# Substitutions in a minibinder against an archaeal signal recognition particle protein

A leucine, set among arginines and lysines, distinguished the site on the target, the signal recognition particle 19 kDa protein of a Candidatus Bathyarchaeota archaeon. All structures and outcomes described here were computed rather than measured.

Target sequence: MGLKRPNRQIIWPSNIDSTKTRLQGRKIPLPRAIRQPSLKEVVEAARALELDPQPTEKAAKPGTTWDKTGYIEIKKTGSKIQTLKGIAGEVAKIRQRQIPPPPIQAKKR

Starting minibinder, 74 residues: SNFAEMRARRDLENMIEYLEDLIEDPNADPEDLKDFEDMAAEFEALMAKYPISEELREGYRKKVAEFKKKFLGQ

Folding the sequences together gives this model.
Amino acid sequence: MGLKRPNRQIIWPSNIDSTKTRLQGRKIPLPRAIRQPSLKEVVEAARALELDPQPTEKAAKPGTTWDKTGYIEIKKTGSKIQTLKGIAGEVAKIRQRQIPPPPIQAKKR
Amino acid sequence: SNFAEMRARRDLENMIEYLEDLIEDPNADPEDLKDFEDMAAEFEALMAKYPISEELREGYRKKVAEFKKKFLGQ
Repeated sequence: MGLKRPNRQIIWPSNIDSTKTRLQGRKIPLPRAIRQPSLKEVVEAARALELDPQPTEKAAKPGTTWDKTGYIEIKKTGSKIQTLKGIAGEVAKIRQRQIPPPPIQAKKR
Repeated sequence: SNFAEMRARRDLENMIEYLEDLIEDPNADPEDLKDFEDMAAEFEALMAKYPISEELREGYRKKVAEFKKKFLGQ
């Protein structure tokens, strides 16, 4: 852990992971979360949002030392929660580009 | 035991960090507010059970009060 870096923040994949509880590190609601996001996906999403990600692979969040997902250090441009929601949205877009869109469905209650 | 106390301290620190992040967020989702109520009850129980430092207790209480004022009108 080096000197505090102004205007930077740490993002863990668990912060947007729908398989994690809030105590395990998830910081956004389940409907917005991503199932088991990879570090690569989080980096790509952060780059798309121009957040200057600097990844550290195979690191574990304190208290979950078995879960060595790595993390990214990014530019802080607004609230962490809004940034996480944006990153999760970009990961979803990345995944959607890999799956053909389904037929339009008229869904009711 | 010592592991359970260390885990309780870590969980409380994580909750404080989460509250700080929510307080920064101008647009909390309804699910964020629901999760707060459930977690707040759990952390009151943790603080009653384990010898958490007064500094950490006060940090938590301050963030809970700030959250309630911002999002719950209290």

In the starting model, the binder's first helix formed salt bridges with target K27, K76 and K80, while its second helix met target R22, P29 and K85.

## E17F

E17F, when placed in the starting design, shifted predicted binding very unfavorably. Binder E17, in the first helix, had paired with target K27 and K80, and the variant could not be placed reliably. An uncharged ring was probably a poor partner for these lysines.

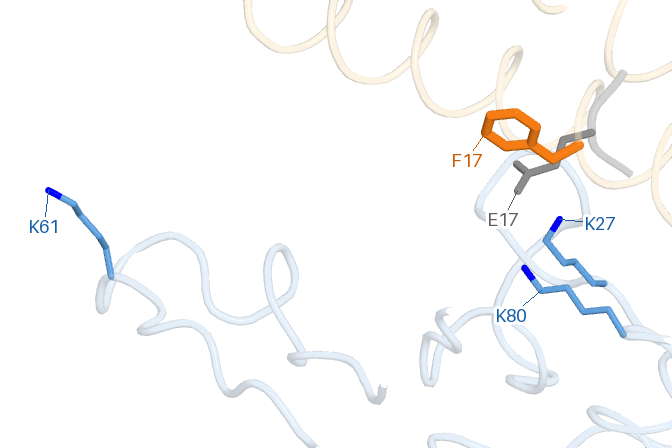
E17F near target K27, K61 and K80, with the old side chain gray, the new one orange and target residues blue. Throughout, dashed lines are the polar contacts of just the one model drawn; some don't hold up in repeat predictions, and the text doesn't count them.

## D35F

Applied to the starting design, D35F was predicted to be beneficial for binding. This second-helix position gave up its salt bridge to target R22 but still lay against it, and binder N14 gained a hydrogen bond to the backbone of target L23. An aromatic face may have suited the arginine's flat guanidinium group and aliphatic stem. The variant became the current lead.

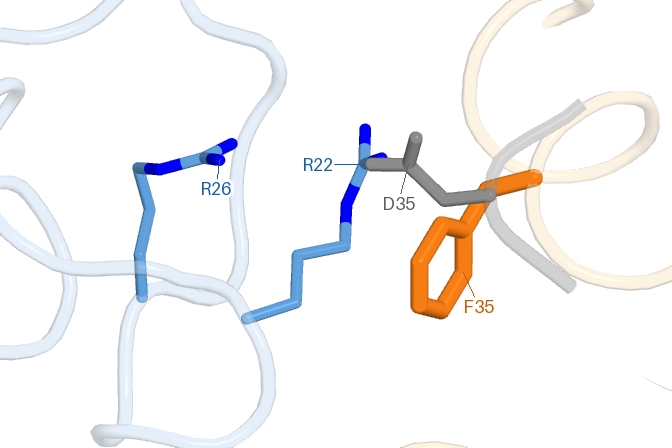
D35F beside target R22 and R26.

## E24Q/D25N/E31Y

With E24Q/D25N/E31Y, the binder was expected to bind far less readily. Binder E24 had paired with target K76, loop residue D25 had hydrogen-bonded to target Q82, and E31 had rested on target P29. No dependable complex emerged, perhaps because so much negative charge was withdrawn from a basic site.

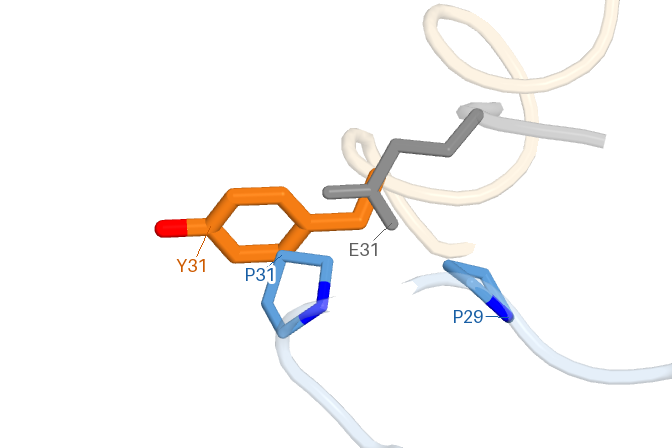
E31Y with target P29 and P31.

## E13M/E24N/F67Y

Judged against the current lead, E13M/E24N/F67Y conferred greatly improved predicted binding and was carried forward. Binder positions 13 and 67 made no lasting target contact before or after, and N24 lost the salt bridge to target K76, only grazing G78. Elsewhere, binder D25, E31 and D32 gained polar contacts with target S79, K85 and Q82, respectively, while binder D29 lost its pairing with target R32. This rearrangement may have helped, but no single substitution could be credited.

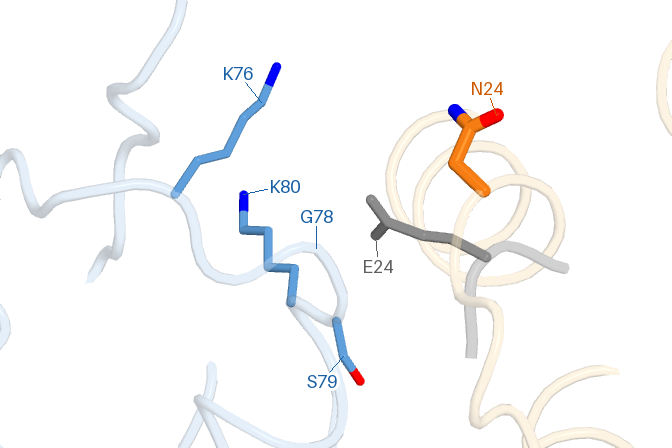
E24N near target K76, G78, S79 and K80.

## D11G

D11G neither raised nor lowered the modelled affinity appreciably, and was not retained. Binder D11, in the first helix, had leaned on target L23, which glycine scarcely reached. The contact between aspartate and leucine evidently contributed little.

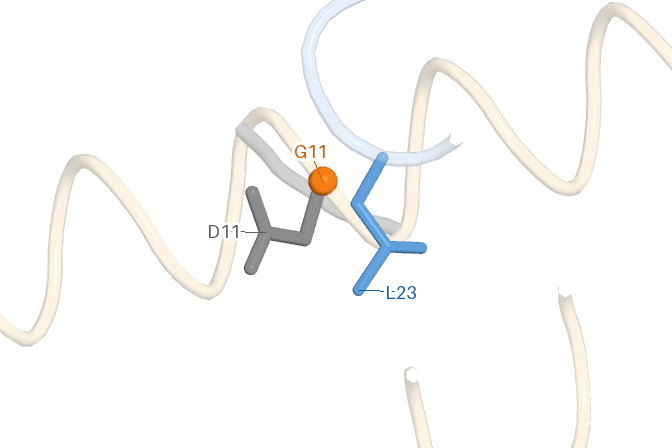
D11G beside target L23.

## M13K/N14M/F35Y

With M13K/N14M/F35Y, affinity was expected to decrease sharply. Binder N14 had hydrogen-bonded to target K61 and the L23 backbone, and binder F35 had nestled against target R22 and R26 through P29; M13 had no stable partner. The variant found no convincing placement. Methionine's inability to replace those hydrogen bonds, or crowding by the tyrosine hydroxyl, could have been responsible.

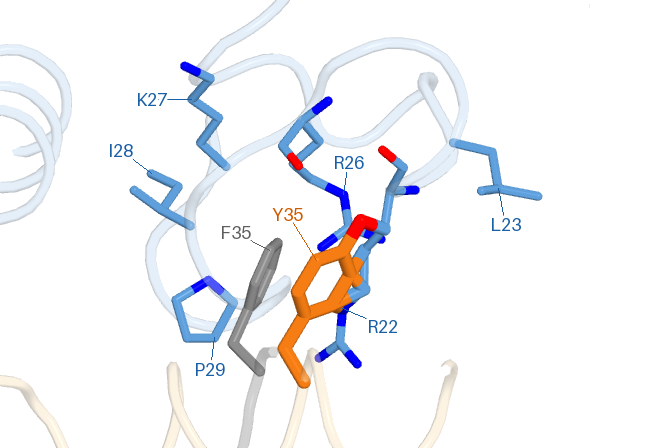
F35Y among target R22, L23, R26, K27, I28 and P29.

## D11M/L22Q/E42N

Placed in the current lead, D11M/L22Q/E42N shifted computed binding strongly for the worse. Binder D11 had touched target L23, binder L22 had covered target I81, and binder E42 had formed a salt bridge with target R22. The new complex was uncertain, plausibly because a hydrophobic contact and a charge pair were disturbed together.

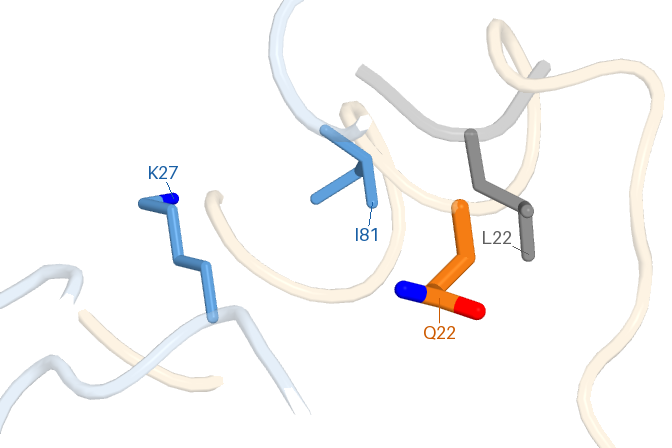
L22Q near target K27 and I81.

## K63V

Applied alone, K63V was predicted to be highly detrimental to binding. Binder K63, in the third helix, had no persistent contact with the target, yet the variant lacked a reliable binding arrangement. The contacts did not explain this result.

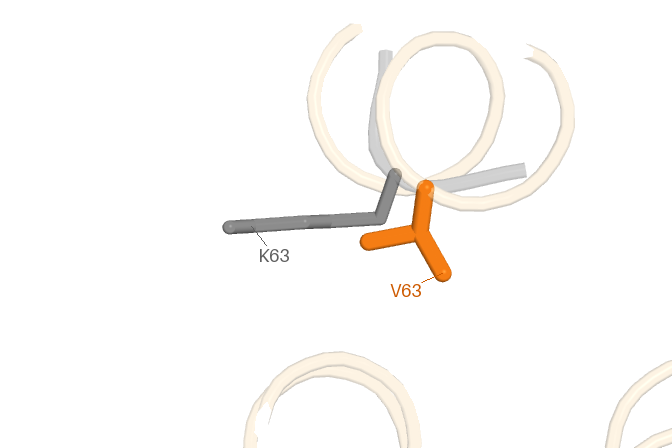
K63V laid onto the earlier design's pose, with no target residue close enough to be drawn.

## D11I/N14E/Y67F

Carrying D11I/N14E/Y67F, the binder was modelled as binding less readily. Binder I11 kept contact with target L23, and position 67 remained off the interface. E14 formed a salt bridge with target K61 but lost the backbone hydrogen bond to L23, from which binder M39 and F43 also withdrew. The new charge pair apparently did not compensate for a looser hold on the leucine.

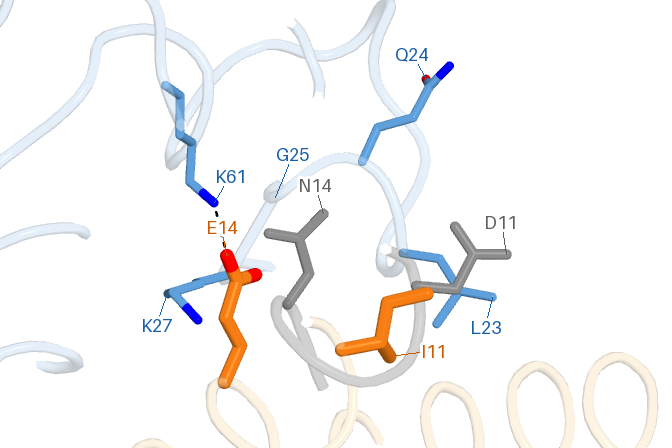
N14E and D11I with target L23, Q24, G25, K27 and K61.

## E31D/D32L/F35E

Compared with the current lead, E31D/D32L/F35E conferred greatly diminished predicted binding. In the binder's second helix, the shorter D31 no longer reached target P29, R32 or K85. Binder L32 exchanged polar bonds to target Q82 and K85 for packing against R22, I28, P29 and I81, while binder E35 replaced the ring's broad contact with a salt bridge to R22. Swapping the acidic and hydrophobic positions seemed to mismatch the surface.

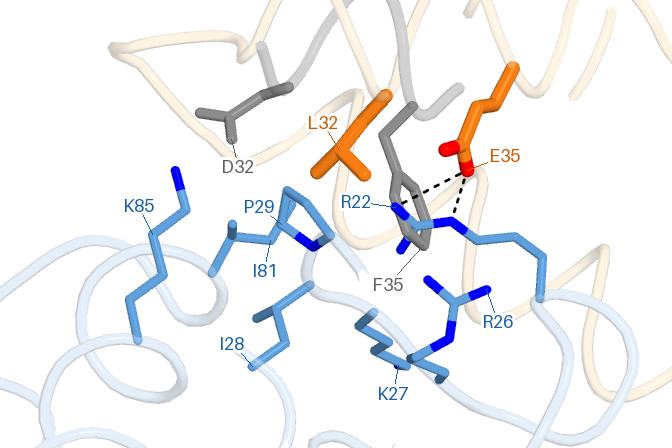
D32L and F35E amid target R22, I28, P29, I81 and K85.

## E31R

E31R lowered the computed affinity far below that of the current lead. Binder E31 had lain against target P29 and paired with R32 and K85. The variant could not be positioned with confidence, most likely because arginine brought positive charge toward those basic residues.

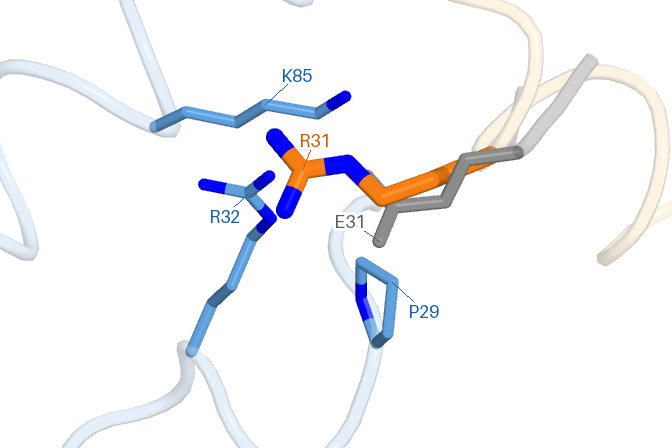
E31R laid onto the earlier design's pose, near target P29, R32 and K85.

## D11N/D25V/P26T

Following D11N/D25V/P26T, affinity was expected to fall steeply. Binder D11 had contacted target L23; in the binder's loop, D25 had hydrogen-bonded to target S79 and the I81 backbone, and P26 had brushed G78. No trustworthy complex resulted. Valine's side chain could not supply those bonds, and losing proline may have loosened the turn.

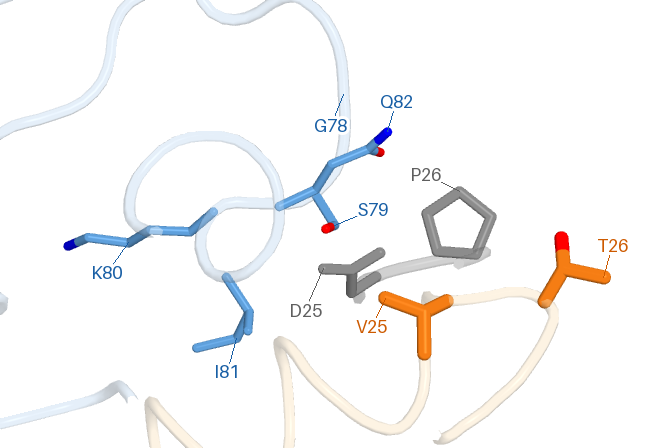
D25V and P26T beside target G78, S79, K80, I81 and Q82.

## D11N/N14S/D32S

D11N/N14S/D32S, introduced into the current lead, shifted predicted binding unfavorably. Binder N11 hardly met target L23, S14 lost the hydrogen bonds to target L23 and K61, and S32 held target K85 by a hydrogen bond instead of a salt bridge, releasing Q82. The serines were probably too short, although binder D21 gained backbone hydrogen bonds to target K80 and I81.

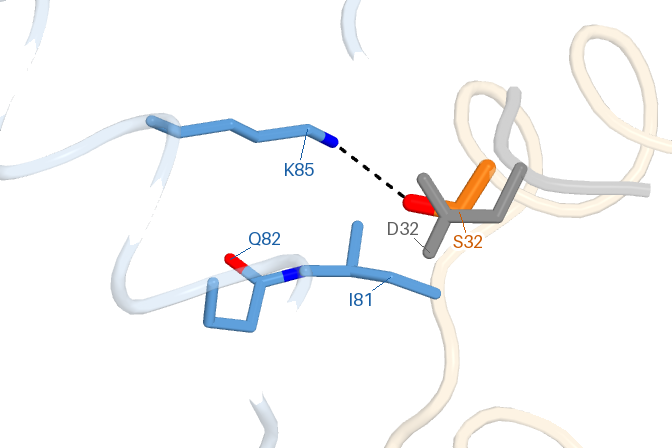
D32S with target I81, Q82 and K85.

## D11G/N24E/K63V

Applied together, D11G/N24E/K63V were predicted to benefit binding, and the variant became the current lead. Binder E24 recovered its salt bridge with target K76, G11 only skimmed target L23, and V63 stayed off the interface. Binder E42 gained hydrogen bonds to the backbone of target R22 and L23, although binder M39 left L23. These polar gains may have helped, but did not explain why K63V, so damaging alone, was tolerated here.

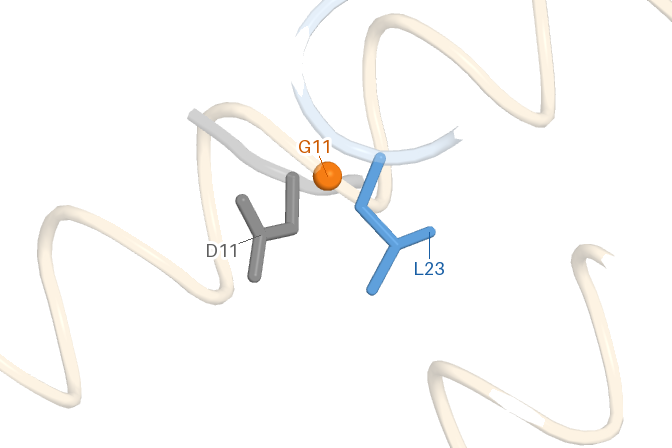
D11G next to target L23.

## G11I/M13K/N14E

With G11I/M13K/N14E, the binder was expected to engage the target much less readily. Binder I11 settled against target L23 and K13 found no steady partner, while E14 lost the hydrogen bonds to target L23 and K61. Binder M15 also left L23, and binder E17 and Y18 released target K27, suggesting that the first helix had shifted.

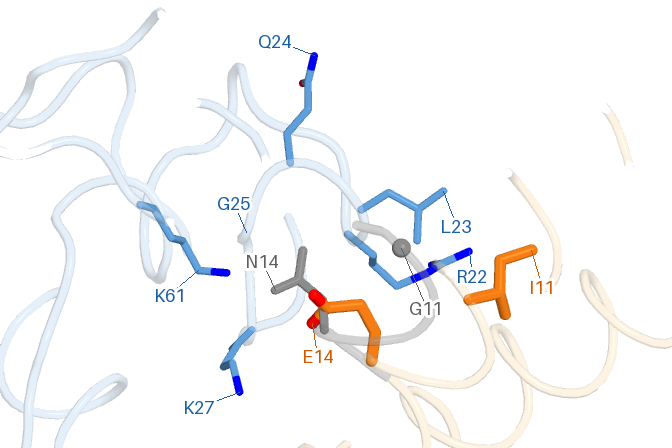
N14E and G11I near target R22, L23, Q24, G25, K27 and K61.

## E17K

Judged against the current lead, E17K conferred much weaker predicted binding. Binder E17 had formed salt bridges with target K27 and K61, and the variant had no well-defined placement. Together with E17F, this suggested that the position needed its negative charge.

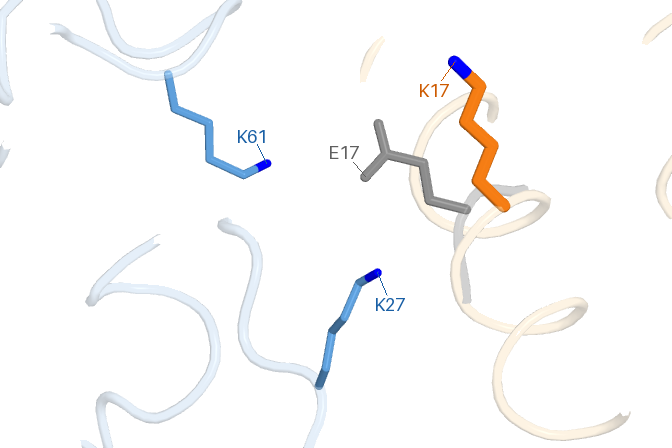
E17K with target K27 and K61.

## The final design and the target's preferences

The best design carried D11G/E13M/D35F/K63V/F67Y and was predicted to bind far better than the starting design, through a confidently modelled interface.

Final sequence: SNFAEMRARRGLMNMIEYLEDLIEDPNADPEDLKFFEDMAAEFEALMAKYPISEELREGYRKVVAEYKKKFLGQ

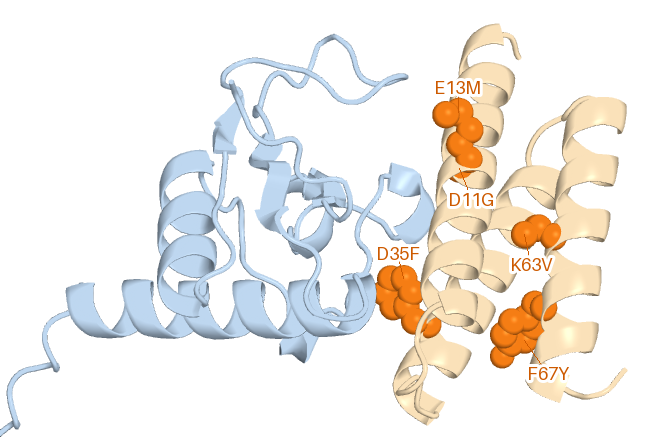
The final complex, with the target pale blue, the binder pale orange and side chains that differ from the start as orange spheres.

The predictions favored acidic binder side chains facing the target's basic residues. Single substitutions supported this best for E17, opposite target K27 and K61, and E31, opposite target R32 and K85. Binder D21, D32, D38 and E42 extended the network, as did E24, although asparagine also served there.

At binder position 35, phenylalanine was preferred to aspartate, lying along target R22 and R26 through P29. Binder Y18 and L22 covered target I81, and binder M15 and F43 met target L23. Combined substitutions suggested, less firmly, keeping the hydrogen-bonding N14 and D25. The predictions disfavored removing or reversing the charge at position 17, reversing it at 31, and stripping acids from the loop and second helix, while the effect of valine at 63 depended on the accompanying substitutions.